# Side-chain swaps in a minibinder for a PTS EIIB protein

The target is a PTS EIIB type-3 domain-containing protein from Bacilli.

Target sequence: MKVLLACGGGMSSSILAENLVAEAKKNGDEDFYMEATGTEAVGLKMQQEDWDALLLAPQVSFRKAHLQKEADAKGIPLIPIEGVLYTPMGIPDLYRLVKESVGK

Starting binder sequence: SVMRRIHNIVKNNLPRMKKFAKKAKKEGELKLAEVVENLVEMAEFAEEGGKPTEKEFKNMGDFIRVMGFTLEEIEEKLKKALQ

Folding the sequences together gives this model.
């Protein structure tokens, strides 16, 4: 499963990505791949590679309408992350939400 | 609300808020720099004619708290940067 995170950049997105990959491995999903990118680069990333889902960080949620169009064009889900899930304590619930949304 | 006051401070002072974010990053305050950078992005969205919703303000507030600040701390730091 290959997941793209639209974020504002910086350490918060790196920490989330590391925690979510670790959660996937804990659940036996060893092929789980995640990358974080700025909202402005989502279009390019989606042209260069195929993705199973687009995650939307809470601090850039105001870009949702634009990013929904990008996800729809590729036929993948857009998953807005609520602030409570954007934390170490929220990671197990976030992983389940992502799996459910992708259908795996 | 506190988030709307913060938003208005940043929107009304964009050049100085961008400078404040760069200063924070240069001084090693990386979490503060990231918060201010995202507040600037939201303010720029508004300047382009965007209208952040109450949910999107809540989401930004949650992010600020995840980064280890209270909203009141951020508001105070922004006001101080403008003095």
């Amino acid at each position: 499963m290959k997941v793209l995170l639209a974020c504002g950049g910086g350490m918060s997105s790196s920490i989330l990505a590391e925690n979510l990959v670790a959660e996937a491995k804990k659940n036996g999903d060893e092929d789980f791949y995640m990358e974080a990118t700025g909202t402005e680069a989502v279009g390019l990333k989606m042209q260069q590679e195929d993705w199973d889902a687009l995650l939307l960080a809470p601090q850039v949620s105001f870009r949702k309408a634009h990013l929904q169009k990008e996800a729809d064009a590729k036929g993948i889900p857009l998953i807005p992350i609520e602030g409570v899930l954007y934390t170490p304590m929220g990671i197990p619930d976030l992983y389940r939400l992502v799996k459910e949304s992708v259908g795996k | 609300s506190v988030m709307r006051r913060i938003h208005n401070i940043v929107k009304n002072n964009l050049p100085r808020m961008k400078k404040f974010a760069k200063k924070a990053k240069k001084e090693g305050e990386l979490k503060l720099a990231e918060v201010v950078e995202n507040l600037v992005e939201m303010a720029e969205f508004a300047e382009e004619g965007g209208k952040p919703t109450e949910k999107e303000f809540k989401n930004m507030g949650d992010f600020i708290r995840v980064m280890g600040f209270t909203l009141e701390e951020i508001e105070e730091k922004l006001k101080k940067a403008l003095q």

All structures and binding effects described here are computed predictions, not measurements.

## 1. Leu30Phe + Glu34Lys

Applied to the starting binder, our first incumbent, Leu30Phe + Glu34Lys is predicted to strongly disfavor binding. Originally, binder Leu30 rests against target Met11, while binder Glu34 hydrogen-bonds to target Ser12 and the Met11 backbone. The variant has no reliable pose, plausibly because this site suits a negative carboxylate better than a positive lysine.

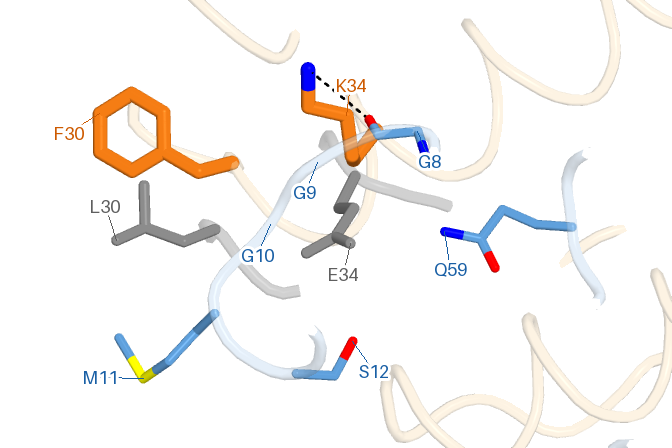
Leu30Phe + Glu34Lys near target Met11 and Ser12, with old side chains gray, new ones orange and target residues blue. Here and below, any dashes link polar atoms that lie close in one sampled model; some don't hold up in repeat predictions, and the text doesn't count them.

## 2. Leu30Asp + Glu34Tyr

The Leu30Asp + Glu34Tyr variant, modelled with the target, is seemingly a weaker binder than the incumbent. Asp30 still meets target Met11, but Tyr34 trades glutamate's hydrogen bonds for others with target Gln59 and Tyr86. Binder Asn38 also gains hydrogen bonds, while binder Lys55 loses its salt bridge to target Glu82. The gains apparently fail to cover the losses.

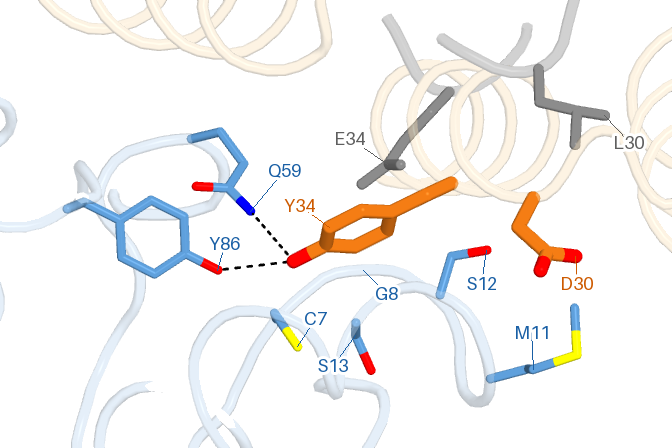
Leu30Asp + Glu34Tyr beside target Met11, Ser12, Gln59 and Tyr86.

## 3. Phe45Val + Glu56Phe

On prediction, the Phe45Val + Glu56Phe variant may well bind far less tightly than the incumbent. Both original residues lie against target Phe62, and binder Phe45 also reaches target Arg63. No dependable complex emerges. Valine may be too short to replace the ring, though either swap could be responsible.

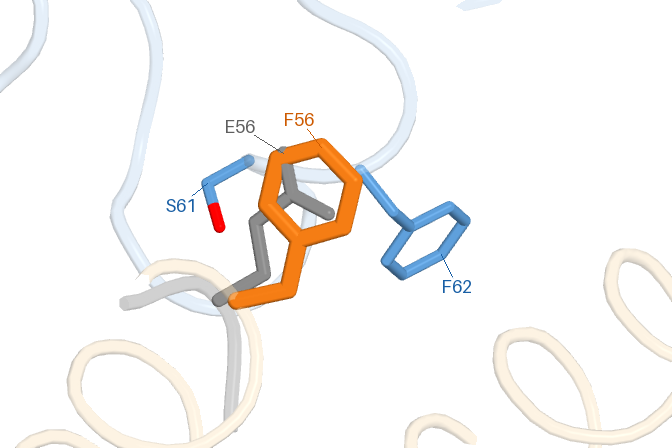
Glu56Phe beside target Ser61 and Phe62.

## 4. Asp62His + Phe63Ile

Grafting Asp62His + Phe63Ile onto the incumbent greatly loosens its predicted grip. Binder Asp62 had touched target Gly83, and binder Phe63 had leaned on target Gln59 and Tyr86. The variant cannot be placed with confidence, perhaps because isoleucine lacks the ring's broad, flat face.

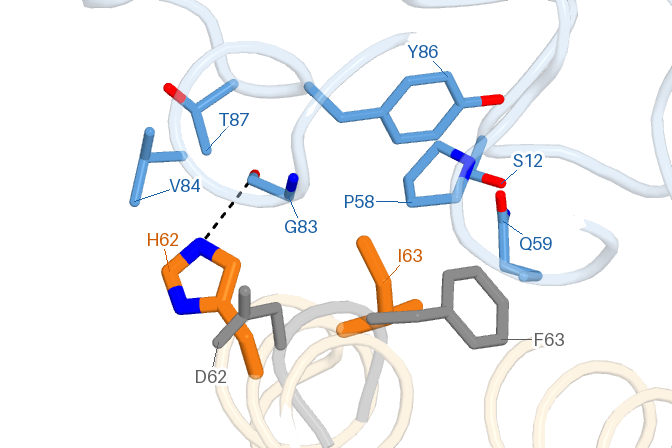
Asp62His + Phe63Ile near target Gln59, Gly83 and Tyr86.

## 5. Asn38Tyr + Glu56Trp

Applied to the incumbent, Asn38Tyr + Glu56Trp is expected to disfavor binding. Tyr38 keeps asparagine's contact with target Gln59 and adds hydrogen bonds to the target backbone at Gly8 and Gly9. However, Trp56 gives up target Ser61, and binder Phe45 and Glu48 both lose target Arg63. Extra bulk may help locally while disturbing the wider fit.

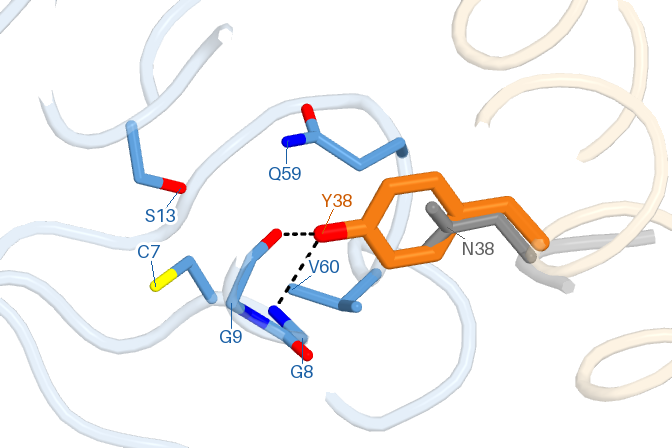
Asn38Tyr among target Gly8, Gly9, Gln59 and Val60.

## 6. Asn59Ser + Phe63Thr

Modelled with the target, the Asn59Ser + Phe63Thr variant seems a much weaker binder, with no convincing pose. In the incumbent, Asn59 sits against target Pro58 and hydrogen-bonds to target Ser61. Serine may not reach as far, and threonine offers little of binder Phe63's packing surface.

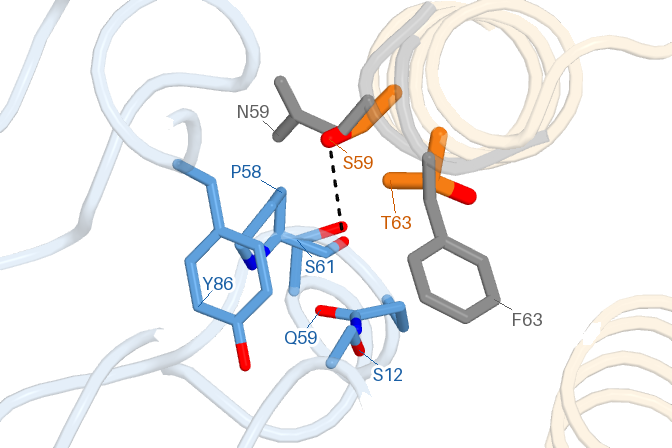
Asn59Ser + Phe63Thr near target Pro58, Gln59, Ser61 and Tyr86.

## 7. Glu41Tyr + Phe63Asn

As computed, the Glu41Tyr + Phe63Asn variant may well bind far less tightly than the incumbent. Binder Glu41 only grazed target Phe62 and Arg63. The new arrangement is uncertain, but replacing binder Phe63 with a small polar group plausibly sacrifices packing against target Tyr86.

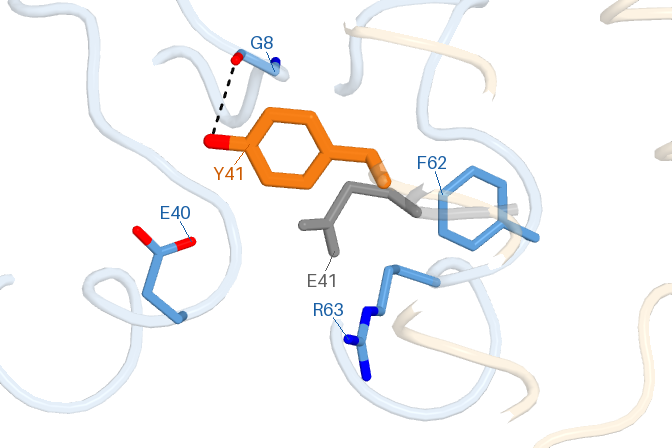
Glu41Tyr near target Gly8, Glu40, Phe62 and Arg63.

## 8. Glu34Gln + Glu41Phe

Grafting Glu34Gln + Glu41Phe onto the incumbent sharply loosens its modelled grip and leaves no trustworthy pose. Glutamine keeps glutamate's shape without its charge, suggesting that charge matters beside target Met11 and Ser12. The bulky ring at binder position 41 could also be to blame.

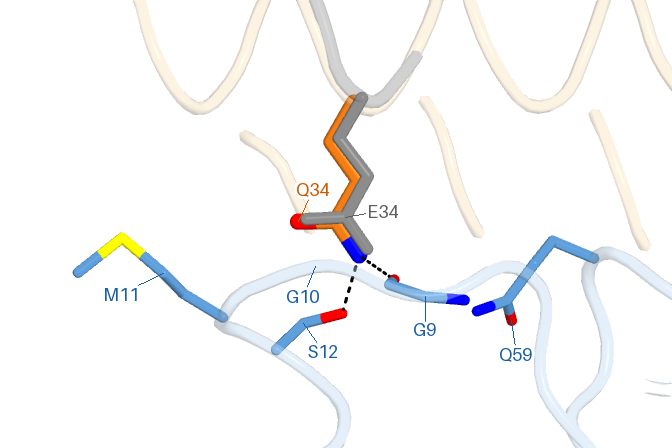
Glu34Gln beside target Gly10, Met11 and Ser12.

## 9. Glu34Leu + Glu56Leu

Applied to the incumbent, Glu34Leu + Glu56Leu is predicted to heavily disfavor binding, and the complex is poorly defined. Leucine's side chain cannot reproduce binder Glu34's hydrogen bonds, while the second swap puts a greasy group where glutamate met the target's polar Ser61.

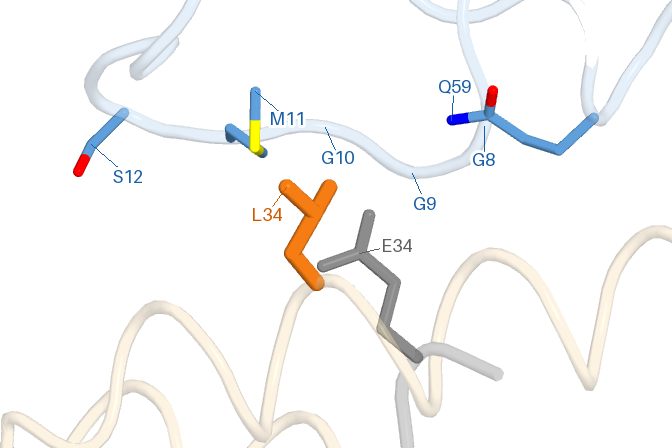
Glu34Leu near target Gly10, Met11, Ser12 and Gln59.

## 10. Glu41Leu + Val66Ile

The Glu41Leu + Val66Ile variant, modelled in complex, is seemingly a much stronger binder. Where valine only brushed target Gly83, Tyr86 and Thr87, the longer Ile66 settles against them, although binder Asp62 loses its Gly83 contact. Leu41 replaces a charge with a nonpolar group that lightly touches target Gly8, Val60 and Phe62. Either swap may improve the fit, and both carry forward in the new incumbent.

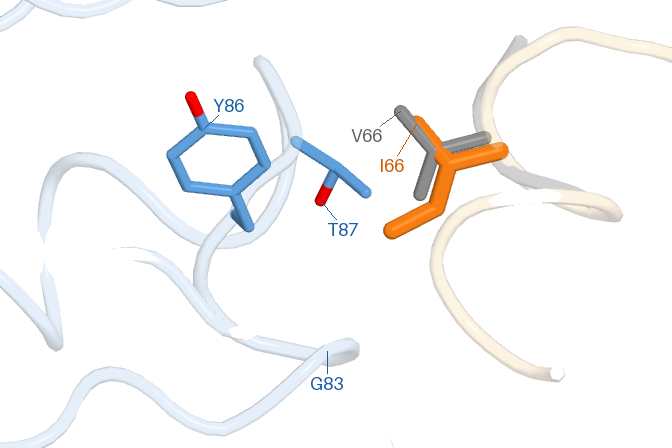
Val66Ile beside target Gly83, Tyr86 and Thr87.

## 11. Glu56Met + Met60Leu

On prediction, the Glu56Met + Met60Leu variant may well bind far less tightly than the new incumbent. Leu60 retains target Gln59, but Met56 loses target Ser61, and binder Phe45 and Glu48 let go of target Arg63. New packing between binder Leu41 and target Phe62 apparently cannot compensate.

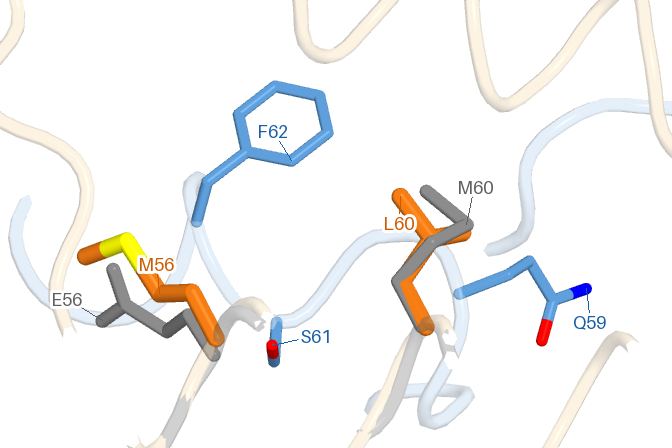
Glu56Met + Met60Leu near target Gln59, Ser61 and Phe62.

## 12. Met42Phe + Lys55Asp

Grafting Met42Phe + Lys55Asp onto the incumbent loosens its predicted grip. Phe42 meets target Phe62 as methionine did, but binder Phe45 loses target Arg63. Lys55 had skimmed target Glu82, whereas Asp55 makes no lasting contact, possibly because like charges repel.

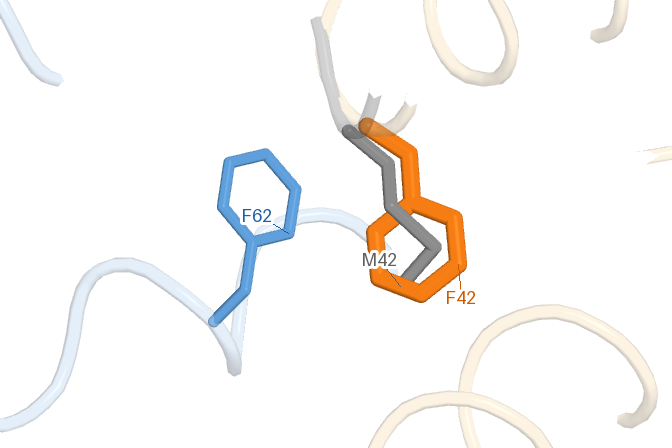
Met42Phe beside target Phe62.

## 13. Leu41Ile + Phe63Asn

Applied to the incumbent, Leu41Ile + Phe63Asn is expected to strongly disfavor binding, with no credible pose. Isoleucine reshapes a side chain that only lightly touched the target. The likelier cause is losing the ring against target Gln59 and Tyr86, since every variant lacking binder Phe63 fares similarly.

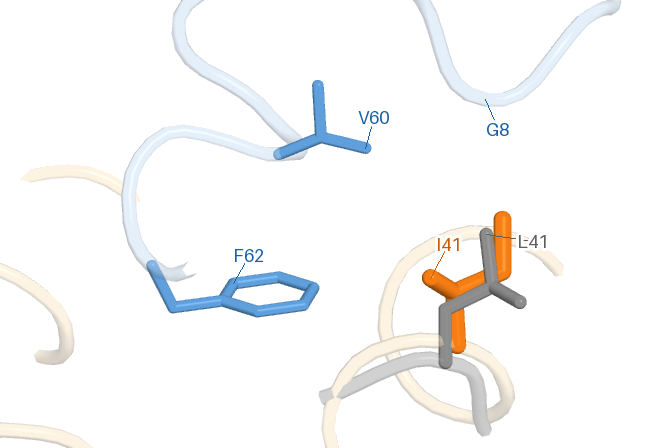
Leu41Ile near target Gly8, Val60 and Phe62.

## 14. Phe45Trp + Asn59Thr

Modelled in complex, the Phe45Trp + Asn59Thr variant seems a weaker binder than the incumbent. Both positions keep their packing partners, but Thr59 lacks asparagine's hydrogen bond to target Ser61. Binder Glu56 also leaves that serine, and binder Glu48 loses its salt bridge to target Arg63. These losses probably explain the decline.

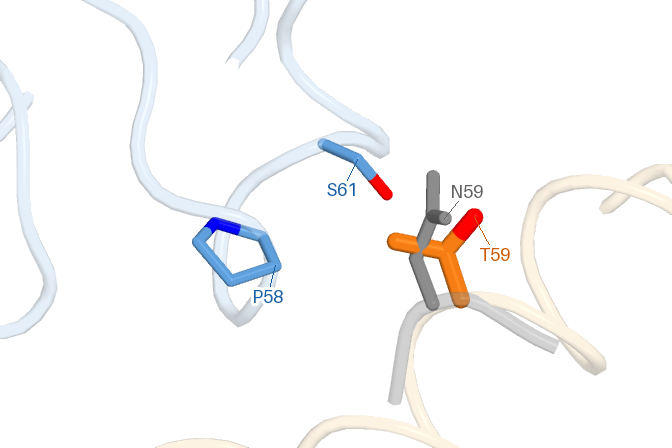
Asn59Thr beside target Pro58 and Ser61.

## 15. Pro15Ser + Glu56Asp

As computed, the Pro15Ser + Glu56Asp variant may well bind more tightly than the incumbent. Glutamate simply rested against target Ser61 and Phe62, whereas the shorter Asp56 hydrogen-bonds to Ser61 and the Phe62 backbone while still contacting Phe62. Binder position 15 has no persistent target contact before or after, so aspartate is the likelier contributor, though it is never tested alone. Both swaps join the incumbent.

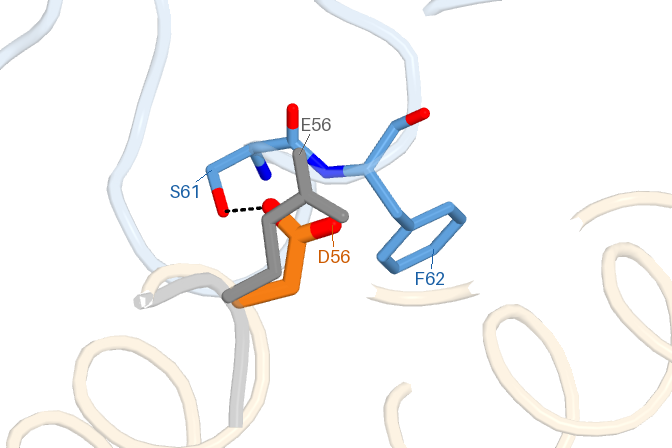
Glu56Asp beside target Ser61 and Phe62.

## 16. Leu41Glu + Met67Gln

Grafting Leu41Glu + Met67Gln onto the incumbent loosens its modelled grip. Binder Leu41 now nestles against target Gly8, and restoring glutamate leaves only glancing contact with target Phe62 and Arg63. Binder position 67 grazes target Ser12 either way, which points tentatively to the lost leucine.

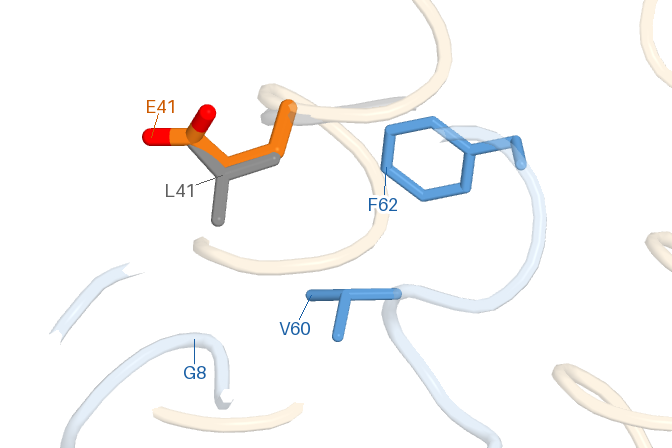
Leu41Glu near target Gly8, Val60 and Phe62.

## 17. Asn38Asp + Phe45Leu

Applied to the incumbent, Asn38Asp + Phe45Leu is predicted to strongly disfavor binding. Asp38 keeps target Gln59, but Leu45 hardly reaches target Phe62 and Arg63, even as binder Leu41 gains contact with Phe62. The missing ring is a plausible cause; the contacts do not reveal whether the added charge also hurts.

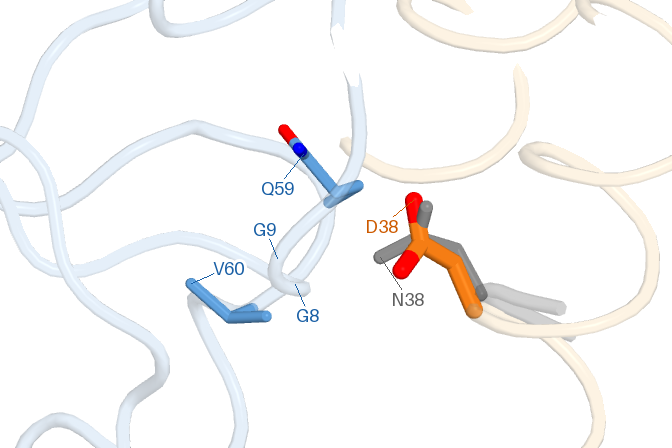
Asn38Asp among target Gly8, Gly9, Gln59 and Val60.

## 18. Glu34Trp + Phe45Leu

The Glu34Trp + Phe45Leu variant, modelled with the target, seems a far weaker binder than the incumbent and has no reliable placement. Tryptophan probably cannot mimic glutamate's hydrogen bonds around target Met11 and Ser12, and leucine again removes the ring that faced target Phe62.

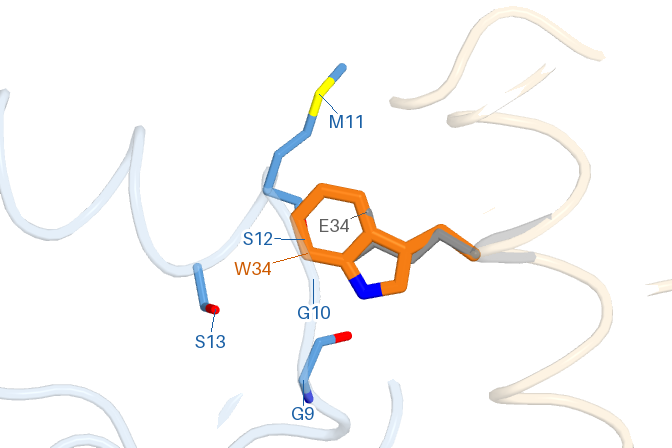
Glu34Trp, overlaid on the incumbent's pose, near target Gly10, Met11 and Ser12.

## What this target wants

The best design overall is variant 15, which carries Pro15Ser + Glu41Leu + Glu56Asp + Val66Ile. It has a confidently modelled interface and is predicted to bind far better than the start.

Final binder sequence: SVMRRIHNIVKNNLSRMKKFAKKAKKEGELKLAEVVENLVLMAEFAEEGGKPTEKDFKNMGDFIRIMGFTLEEIEEKLKKALQ

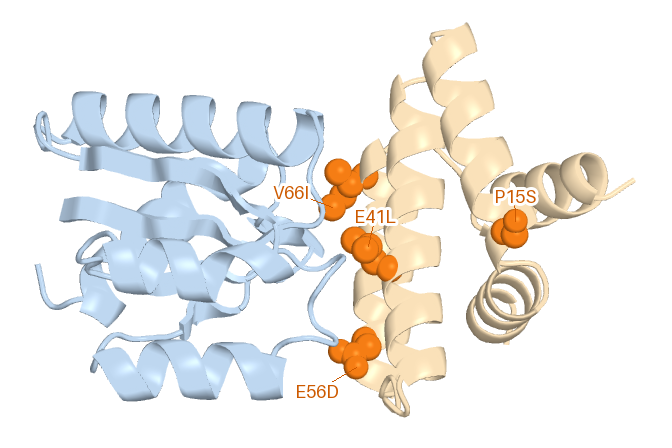
The final complex, with the target pale blue, the binder pale orange and side chains that differ from the start as orange spheres.

The binder's third and fourth helices carry the interface. For polar contacts, the predictions favor binder Glu34 at target Met11 and Ser12, binder Asp56 and Asn59 at target Ser61, and binder Glu48 paired with target Arg63.

For packing, they favor aromatic rings: binder Phe45 against target Phe62 and Arg63, and binder Phe63 against target Gln59 and Tyr86. Aliphatic side chains suit binder position 41, with leucine at target Gly8, and position 66, with isoleucine across target Gly83, Tyr86 and Thr87. Binder Asn38 and Met60 add contact with target Gln59, and binder Met42 with target Phe62.

The predictions argue against removing the binder's carboxylate at 34, shrinking its rings at 45 or 63, or putting large hydrophobic groups at 56. Because every variant pairs two swaps, these single-position preferences remain inferences.